# Reshaping a minibinder against a MerR-like DNA binding protein

The target is a MerR-like DNA binding protein from Chelatococcus asaccharovorans. Every structure here is computed, and every outcome is a predicted change in binding rather than a measurement.

Target sequence: MTYSLREISRTLGLSIGRVEQWRSRDYIKPNPSGWTADDAVRLLVLHDLHEIGFNGSEISFAIDNLRGCNEFDGQYLVISGSPFMQEGPATFKLATHARVVDRDEVGALAADCGLVTIVNLGDVAARARKALTQ

Starting design: ARTFEKRLASLFRSLRSSIKFFLREMREARARGMSEAVARLMLRAFVPVLRRYRREFLRIVRRKARAEQ

Co-folded model of the target and the binder:
């Protein structure tokens, strides 16, 4: 089952213009045949990260880790960054690390950094599935 | 067995994405007039990222070894 950009945006409650902007910036790249249910999960992750203040480079990097991911239950997207080069003449961030891991790996990743963002992909997938079946 | 393979696949996918993202950031910074000094600082900042991937790789291997005892 595939959706148009308009259909999937409306179904998920996302701004069509915002989703089009994300696609044009290559933050998300759907299958050429159309947007899938797995793409809906990626769109909701993208949306959630955007809402809490992640910039486009950070989001693009995190979402690239979800390419080819089709098992979301029991999986977590864990995002951490290096503080290096967050400020400077070029005004760039080195968003440095994002992993899709099972629950048993989350603690070890968090222990490696002072601050991590954790996205429960199973929960996001449940949200996407509910939206797509209404 | 399946867990070990899934963890390695995730690690290498993340490494590939990190390298791709870093190279994109380098290209964009160059387009904005990045100096050679800033370029060297960006490369040096990526070394700890690679060390983290090595550390995670070793952790995954050690967990598999313990599970097989």
């Amino acid at each position: 089952m595939t959706y148009s950009l308009r259909e999937i945006s409306r179904t998920l409650g996302l701004s069509i213009g915002r989703v089009e902007q994300w696609r044009s910036r290559d933050y998300i790249k759907p299958n050429p045949s159309g947007w899938t249910a797995d793409d809906a999960v990626r769109l909701l992750v993208l949306h959630d990260l955007h809402e809490i203040g992640f910039n486009g480079s950070e989001i693009s990097f995190a979402i690239d880790n979800l390419r080819g991911c089709n098992e979301f239950d029991g999986q977590y997207l864990v995002i951490s960054g290096s503080p290096f080069m967050q400020e400077g003449p070029a005004t760039f961030k080195l968003a440095t690390h994002a992993r899709v891991v099972d629950r048993d790996e989350v603690g070890a990743l968090a222990a490696d950094c002072g601050l991590v963002t954790i996205v429960n992909l199973g929960d996001v997938a449940a949200r996407a599935r509910k939206a797509l079946t209404q | 067995a399946r867990t070990f393979e899934k963890r390695l696949a995730s690690l290498f996918r993340s490494l590939r994405s990190s390298i791709k993202f870093f190279l994109r950031e380098m290209r964009e910074a160059r387009a904005r007039g990045m100096s050679e000094a800033v370029a060297r600082l960006m490369l040096r900042a990526f070394v700890p990222v690679l060390r983290r991937y090595r550390r995670e790789f070793l952790r995954i291997v050690r967990r598999k070894a313990r599970a097989e005892q």

The 69-residue binder lays two helices against the target. The first crosses the target's Phe61, Asp64 and Arg99. The second runs from the target's Phe92 past His97 to the acidic Glu105 and Asp112, which pair with binder arginines. The starting design is the first lead, and each candidate is built on, and compared with, the current lead.

## 1. R13Q, R52L, E56D

With R13Q, R52L and E56D, the modelled interface improves. Gln13 hydrogen-bonds to the target's backbone at Asp64 and Arg67, where arginine rested against Asn65. Leu52 gives up a hydrogen bond to the target's Ser80 but extends its packing from His97 to Asp112 and Cys113. The shorter Asp56 keeps its links to the target's His97 and Arg99. All three carry forward, their separate contributions unknown.

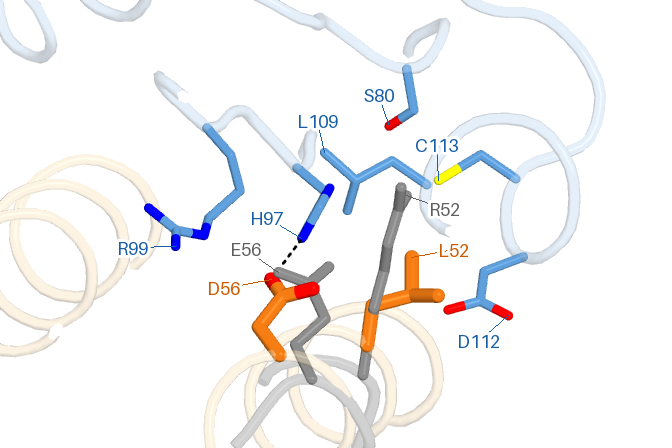
E56D and R52L near His97, Arg99 and Asp112, with old side chains gray, new ones orange and target residues blue. In every panel, a dashed line is a polar contact in that particular model; some don't hold up in repeat predictions, and the text doesn't count them.

## 2. R2M, S17A, E25I

Together, R2M, S17A and E25I are predicted to strengthen binding. Met2 adds packing against the target's Gln75 and Val101. Ala17 stays on the target's Phe61, while the mutations at 17 and 25 remove hydrogen bonds to its Asp64 and Ser57. Ile25 finds no lasting partner in this model. A less polar face may be cheaper to bury, and this becomes the current lead.

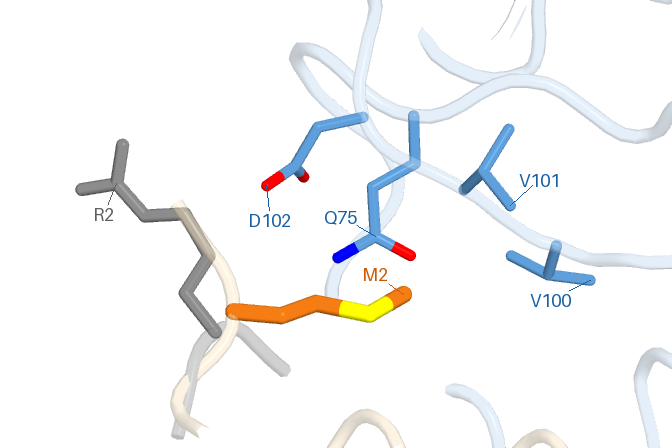
R2M beside the target's Gln75, Val101 and Asp102.

## 3. M34A

M34A comes out ahead in the prediction and is kept. Methionine in this binder loop had no stable contact, whereas alanine sits against the target's Phe92. The smaller side chain perhaps lets the loop approach the ring, although the binder's Met42 loses touch with it.

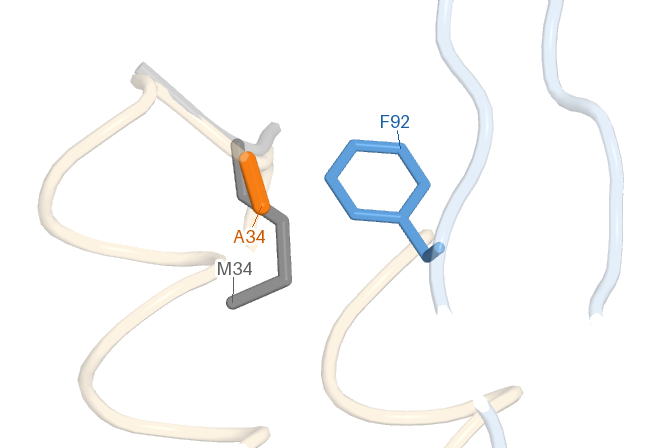
M34A beside the target's Phe92.

## 4. A17S, S18H, R55N

A17S, S18H and R55N are expected to hurt badly. Ser17 only grazes the target's Phe61 and Asp64. His18 adds packing but loses serine's hydrogen bond to the target's Thr96 backbone, and neutral Asn55 cannot keep the salt bridge to its Asp112. Any of these could be responsible, and none is kept.

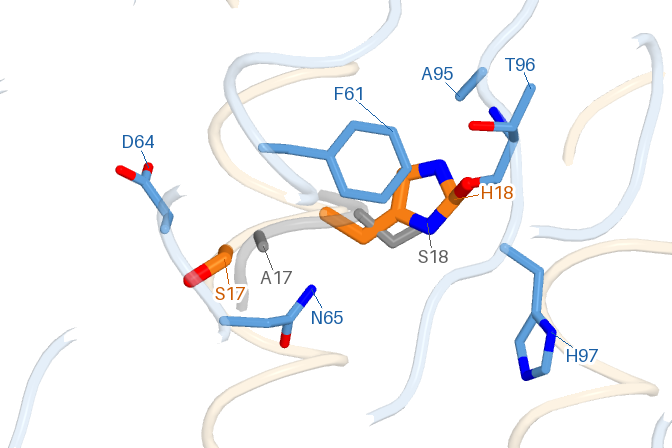
S18H and A17S near the target's Phe61, Asp64 and Thr96.

## 5. R32W, L52V, R63F

The modelled interface deteriorates sharply with R32W, L52V and R63F. Neither new aromatic finds a partner, whereas the arginines reached the target's Thr91 backbone, Phe92 and Asp104. The shorter Val52 touches only the target's His97, losing Asp112 and Cys113. The current lead stays.

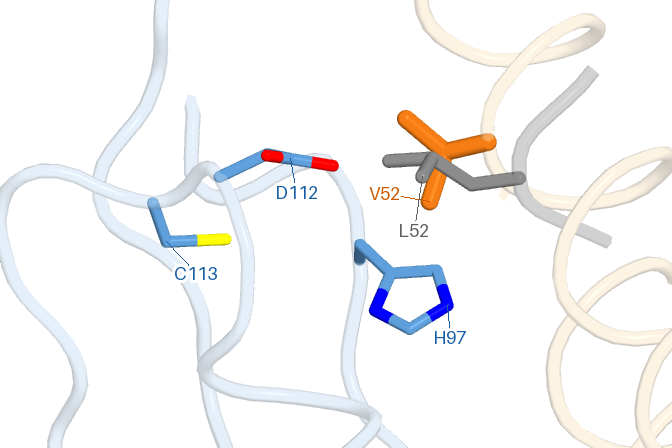
L52V near the target's His97, Asp112 and Cys113.

## 6. M2N

M2N leaves predicted binding about the same and is not adopted. Asparagine replaces methionine's contacts with the target's Gln75, Val101 and Asp102 by a hydrogen bond to Gln75, apparently an even trade.

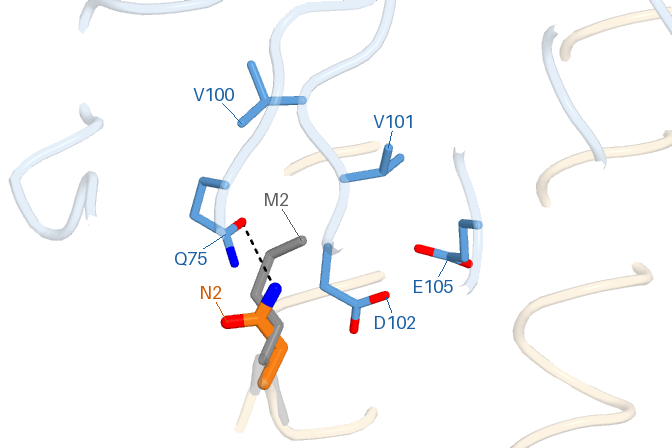
M2N near the target's Gln75 and Val101.

## 7. M2R

Restoring arginine with M2R also comes out level in the prediction, so Met2 stays. Arg2 merely brushes the target's Asp102. Methionine's packing therefore seems dispensable, which suggests that candidate 2 owed its gain to S17A, E25I or both.

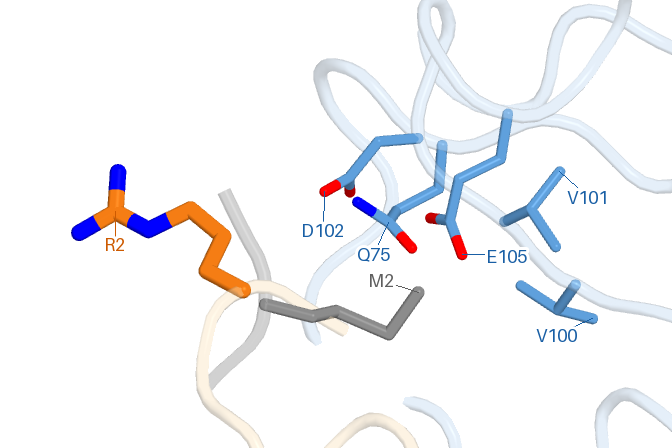
M2R near the target's Gln75 and Asp102.

## 8. L11K, F21M, L52I

L11K, F21M and L52I fall far behind in the prediction and are dropped. The binder cannot be placed reliably, so the new contacts are unknown. Lys11 would put positive charge where leucine lay against the target's Arg99, and the other mutations reshape side chains resting on its Phe61 and His97.

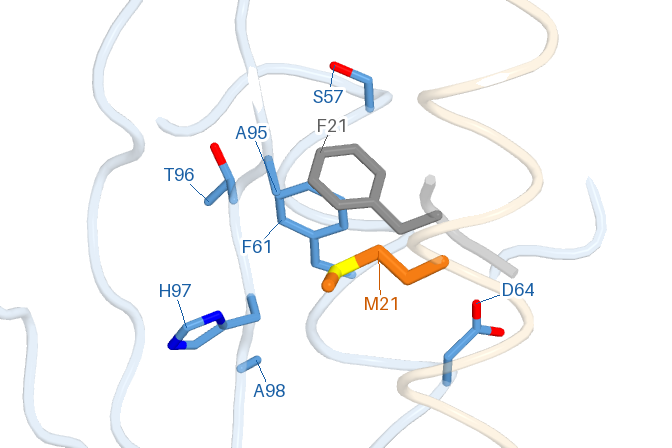
F21M near the target's Ser57, Phe61 and Ala95.

## 9. R7S, K20A, A45M

R7S, K20A and A45M are predicted to weaken binding greatly. The first two remove salt bridges to the target's Asp102, Glu105 and Asp64, while Met45 meets the same target residue as alanine, Leu94. Lost charge pairing is a plausible cause, though untested alone. The current lead is unchanged.

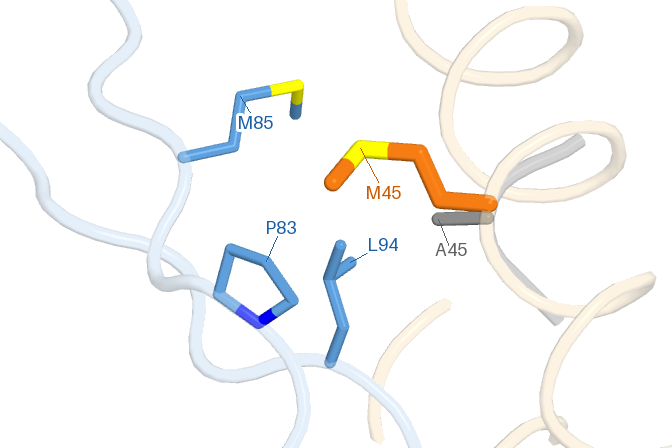
A45M near the target's Met85 and Leu94.

## 10. Y53V

Y53V alone makes the modelled interface deteriorate severely and is discarded. Tyrosine packs against the target's His97 and Arg99 and hydrogen-bonds to its Ala98 backbone. Valine, short and without a hydroxyl, hardly reaches His97. The site appears to need tyrosine's reach, its hydrogen bond, or both.

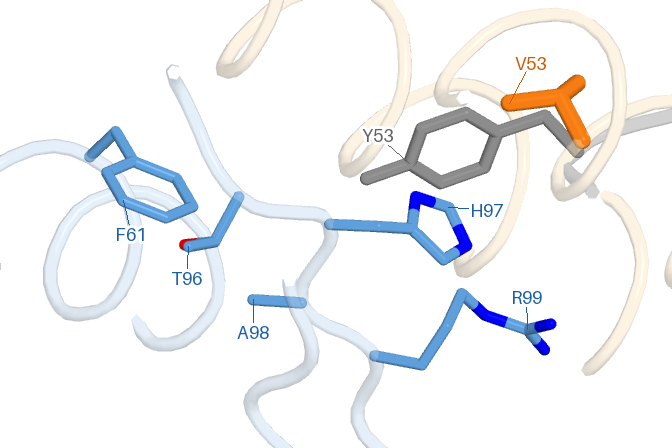
Y53V near the target's His97, Ala98 and Arg99.

## 11. S14L

S14L is expected to hurt considerably, so serine stays. Its hydroxyl bonded to the target's Asn65. Leucine retains a backbone bond there and adds packing on Phe61, His97 and Arg99, but the binder's Leu11 and Gln13 lose contacts. The extra bulk probably displaces these neighbours: touching more target residues need not mean a better fit.

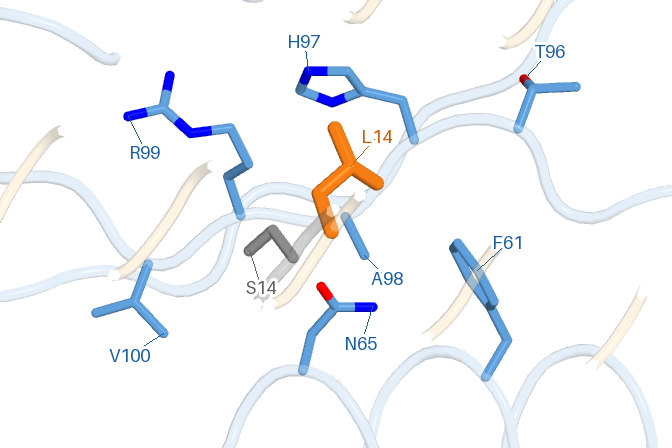
S14L among the target's Phe61, Asn65, His97 and Arg99.

## 12. F21R

F21R is predicted to weaken binding and is set aside. Like phenylalanine, arginine lies against the target's Ser57, Phe61 and Ala95, and it adds hydrogen bonds to Ser57 and the Leu94 backbone. These may not repay the cost of replacing a ring with a charge on a largely nonpolar patch.

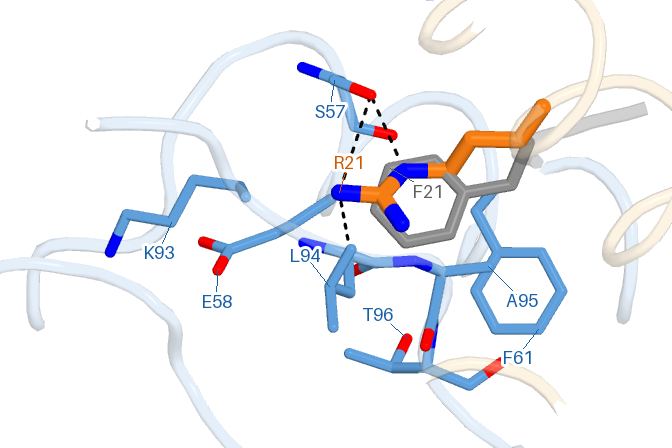
F21R near the target's Ser57, Phe61 and Leu94.

## 13. M2F, V49I, D56E

With M2F, V49I and D56E, the candidate comes out far behind in the prediction and is not kept. Phe2 preserves methionine's partners, Ile49 shifts from the target's His97 toward Ala95, and Glu56 retains the bonds to its His97 and Arg99. These modest differences do not explain so large a drop.

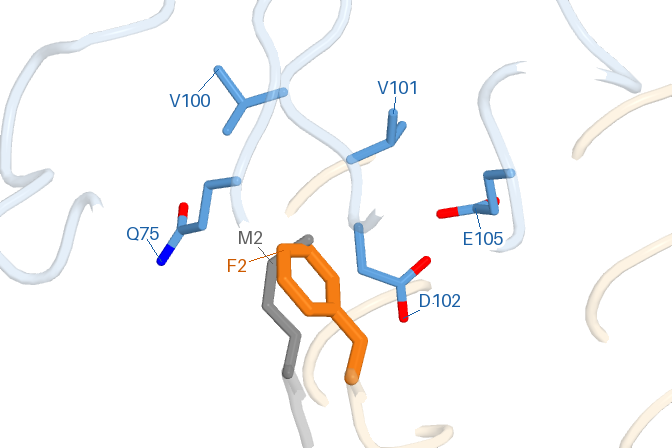
M2F near the target's Gln75, Val101 and Asp102.

## 14. M2S, K6H, V38F

The modelled interface deteriorates with M2S, K6H and V38F. Ser2 and His6 both lose hold of the target, ending lysine's salt bridge to its Glu71. Phe38 adds the target's Gln86 to valine's partners, Met85, Glu87 and Phe92. Since position 2 has tolerated lost packing, the other two mutations are likelier causes. None carries forward.

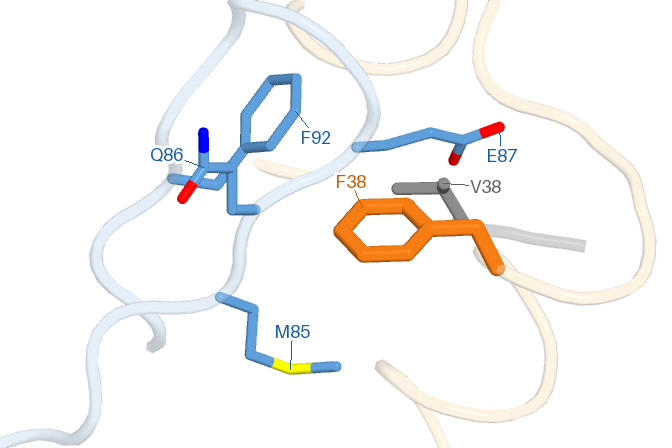
V38F near the target's Met85, Gln86, Glu87 and Phe92.

## 15. A34L, L41I, Y53T

A34L, L41I and Y53T are predicted to weaken binding substantially and are dropped. The binder shifts position. Leu34 loses the target's Phe92, Ile41 moves from its Met85 to Glu87 and Phe92, and Thr53 scarcely meets its His97. Judging by Y53V, losing the tyrosine could be enough.

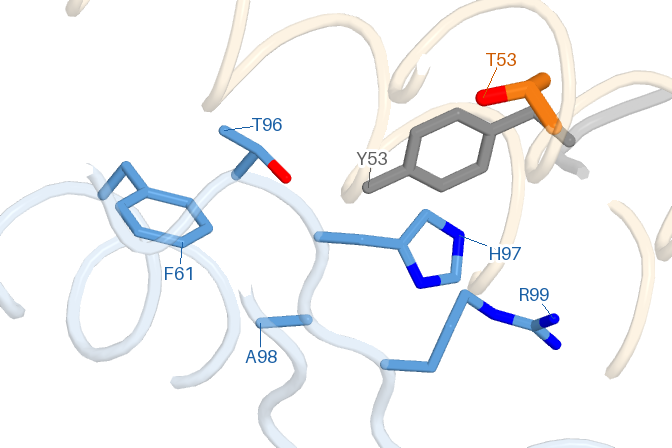
Y53T near the target's His97, Ala98 and Arg99.

## 16. F21I

F21I comes out behind in the prediction, so phenylalanine remains. Isoleucine still touches the target's Phe61 and Ala95 but misses Ser57. With arginine also falling short, the site seems to prefer a broad aromatic ring over hydrophobicity alone.

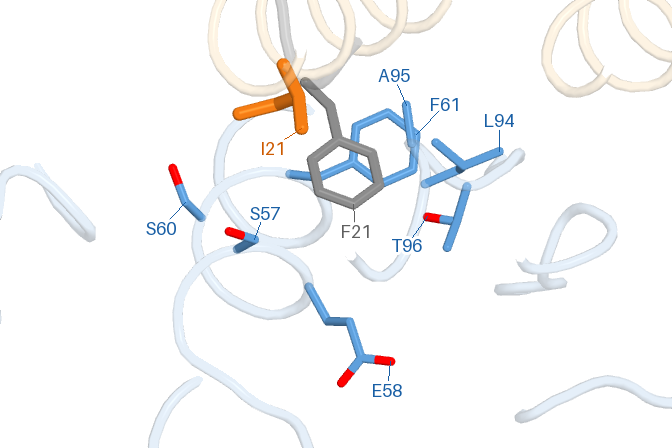
F21I near the target's Ser57, Phe61 and Ala95.

## 17. F46L

F46L is expected to hurt and is not adopted. Phenylalanine rests on the target's Ala95, while leucine makes no persistent contact. The binder's Val38, Met42 and Val49 also lose contacts, suggesting that the ring helps seat this stretch of helix.

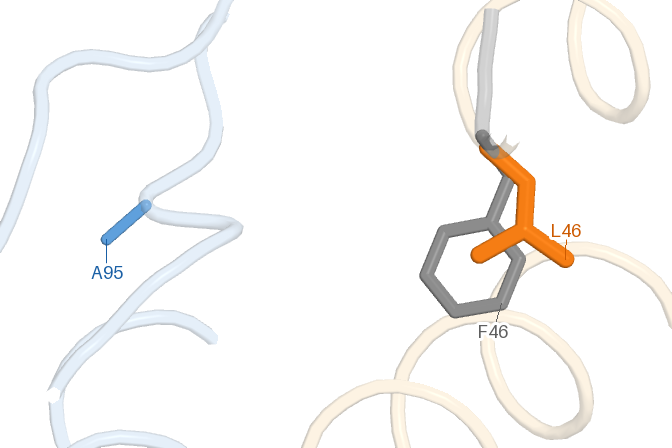
F46L beside the target's Ala95.

## 18. Q13E, A29G, A34P

Under Q13E, A29G and A34P, the modelled interface deteriorates drastically, and no dependable binding arrangement emerges. Glutamate lacks the amide hydrogens that glutamine can donate to the target's backbone at Asn65 and Arg67. Glycine and proline replace two alanines touching its Phe92 and could disturb the binder's helix and loop. These explanations remain conjecture, and the current lead stands.

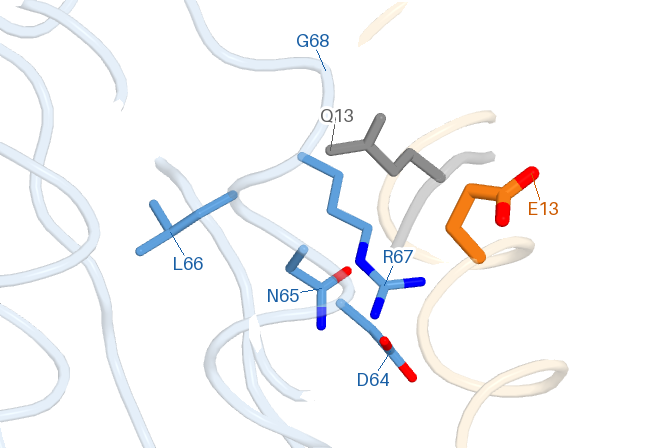
Q13E near the target's Asn65 and Arg67.

## The final design

The best design is candidate 3, carrying R2M, R13Q, S17A, E25I, M34A, R52L and E56D. It is predicted to bind far better than the start, with a confidently modelled interface.

Final sequence: AMTFEKRLASLFQSLRASIKFFLRIMREARARGASEAVARLMLRAFVPVLRLYRRDFLRIVRRKARAEQ

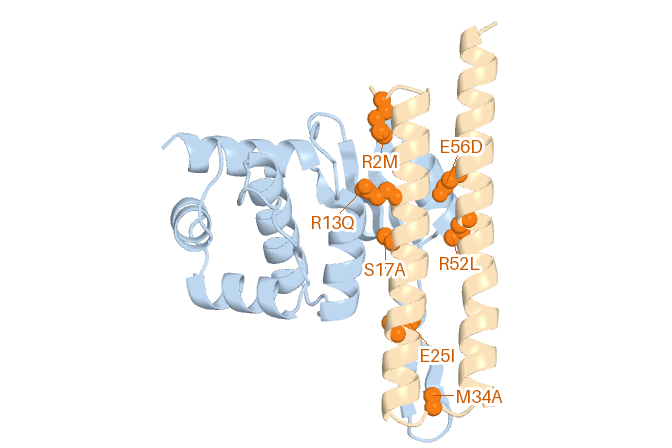
The final complex, with the target pale blue, the binder pale orange and side chains differing from the start as orange spheres.

## What this target wants

The clearest evidence comes from single mutations. The predictions favor tyrosine at binder position 53, against the target's His97 to Arg99, and phenylalanines at 21 and 46, around its Phe61 and Ala95. They also favor small side chains at two sites: serine at 14, bonding to the target's Asn65, and alanine at 34, beside its Phe92. Position 2 accepts methionine, asparagine or arginine about equally.

Grouped mutations give more tentative support to the binder's Gln13, Ala17, Ile25, Leu52 and Asp56. They also suggest keeping positive charge at binder positions 6, 7, 20, 55 and 63, facing the target's acidic residues.

The modelled results argue against shrinking the three aromatics, putting charge at 21, adding bulk at 14 or 34, and stripping away those salt bridges.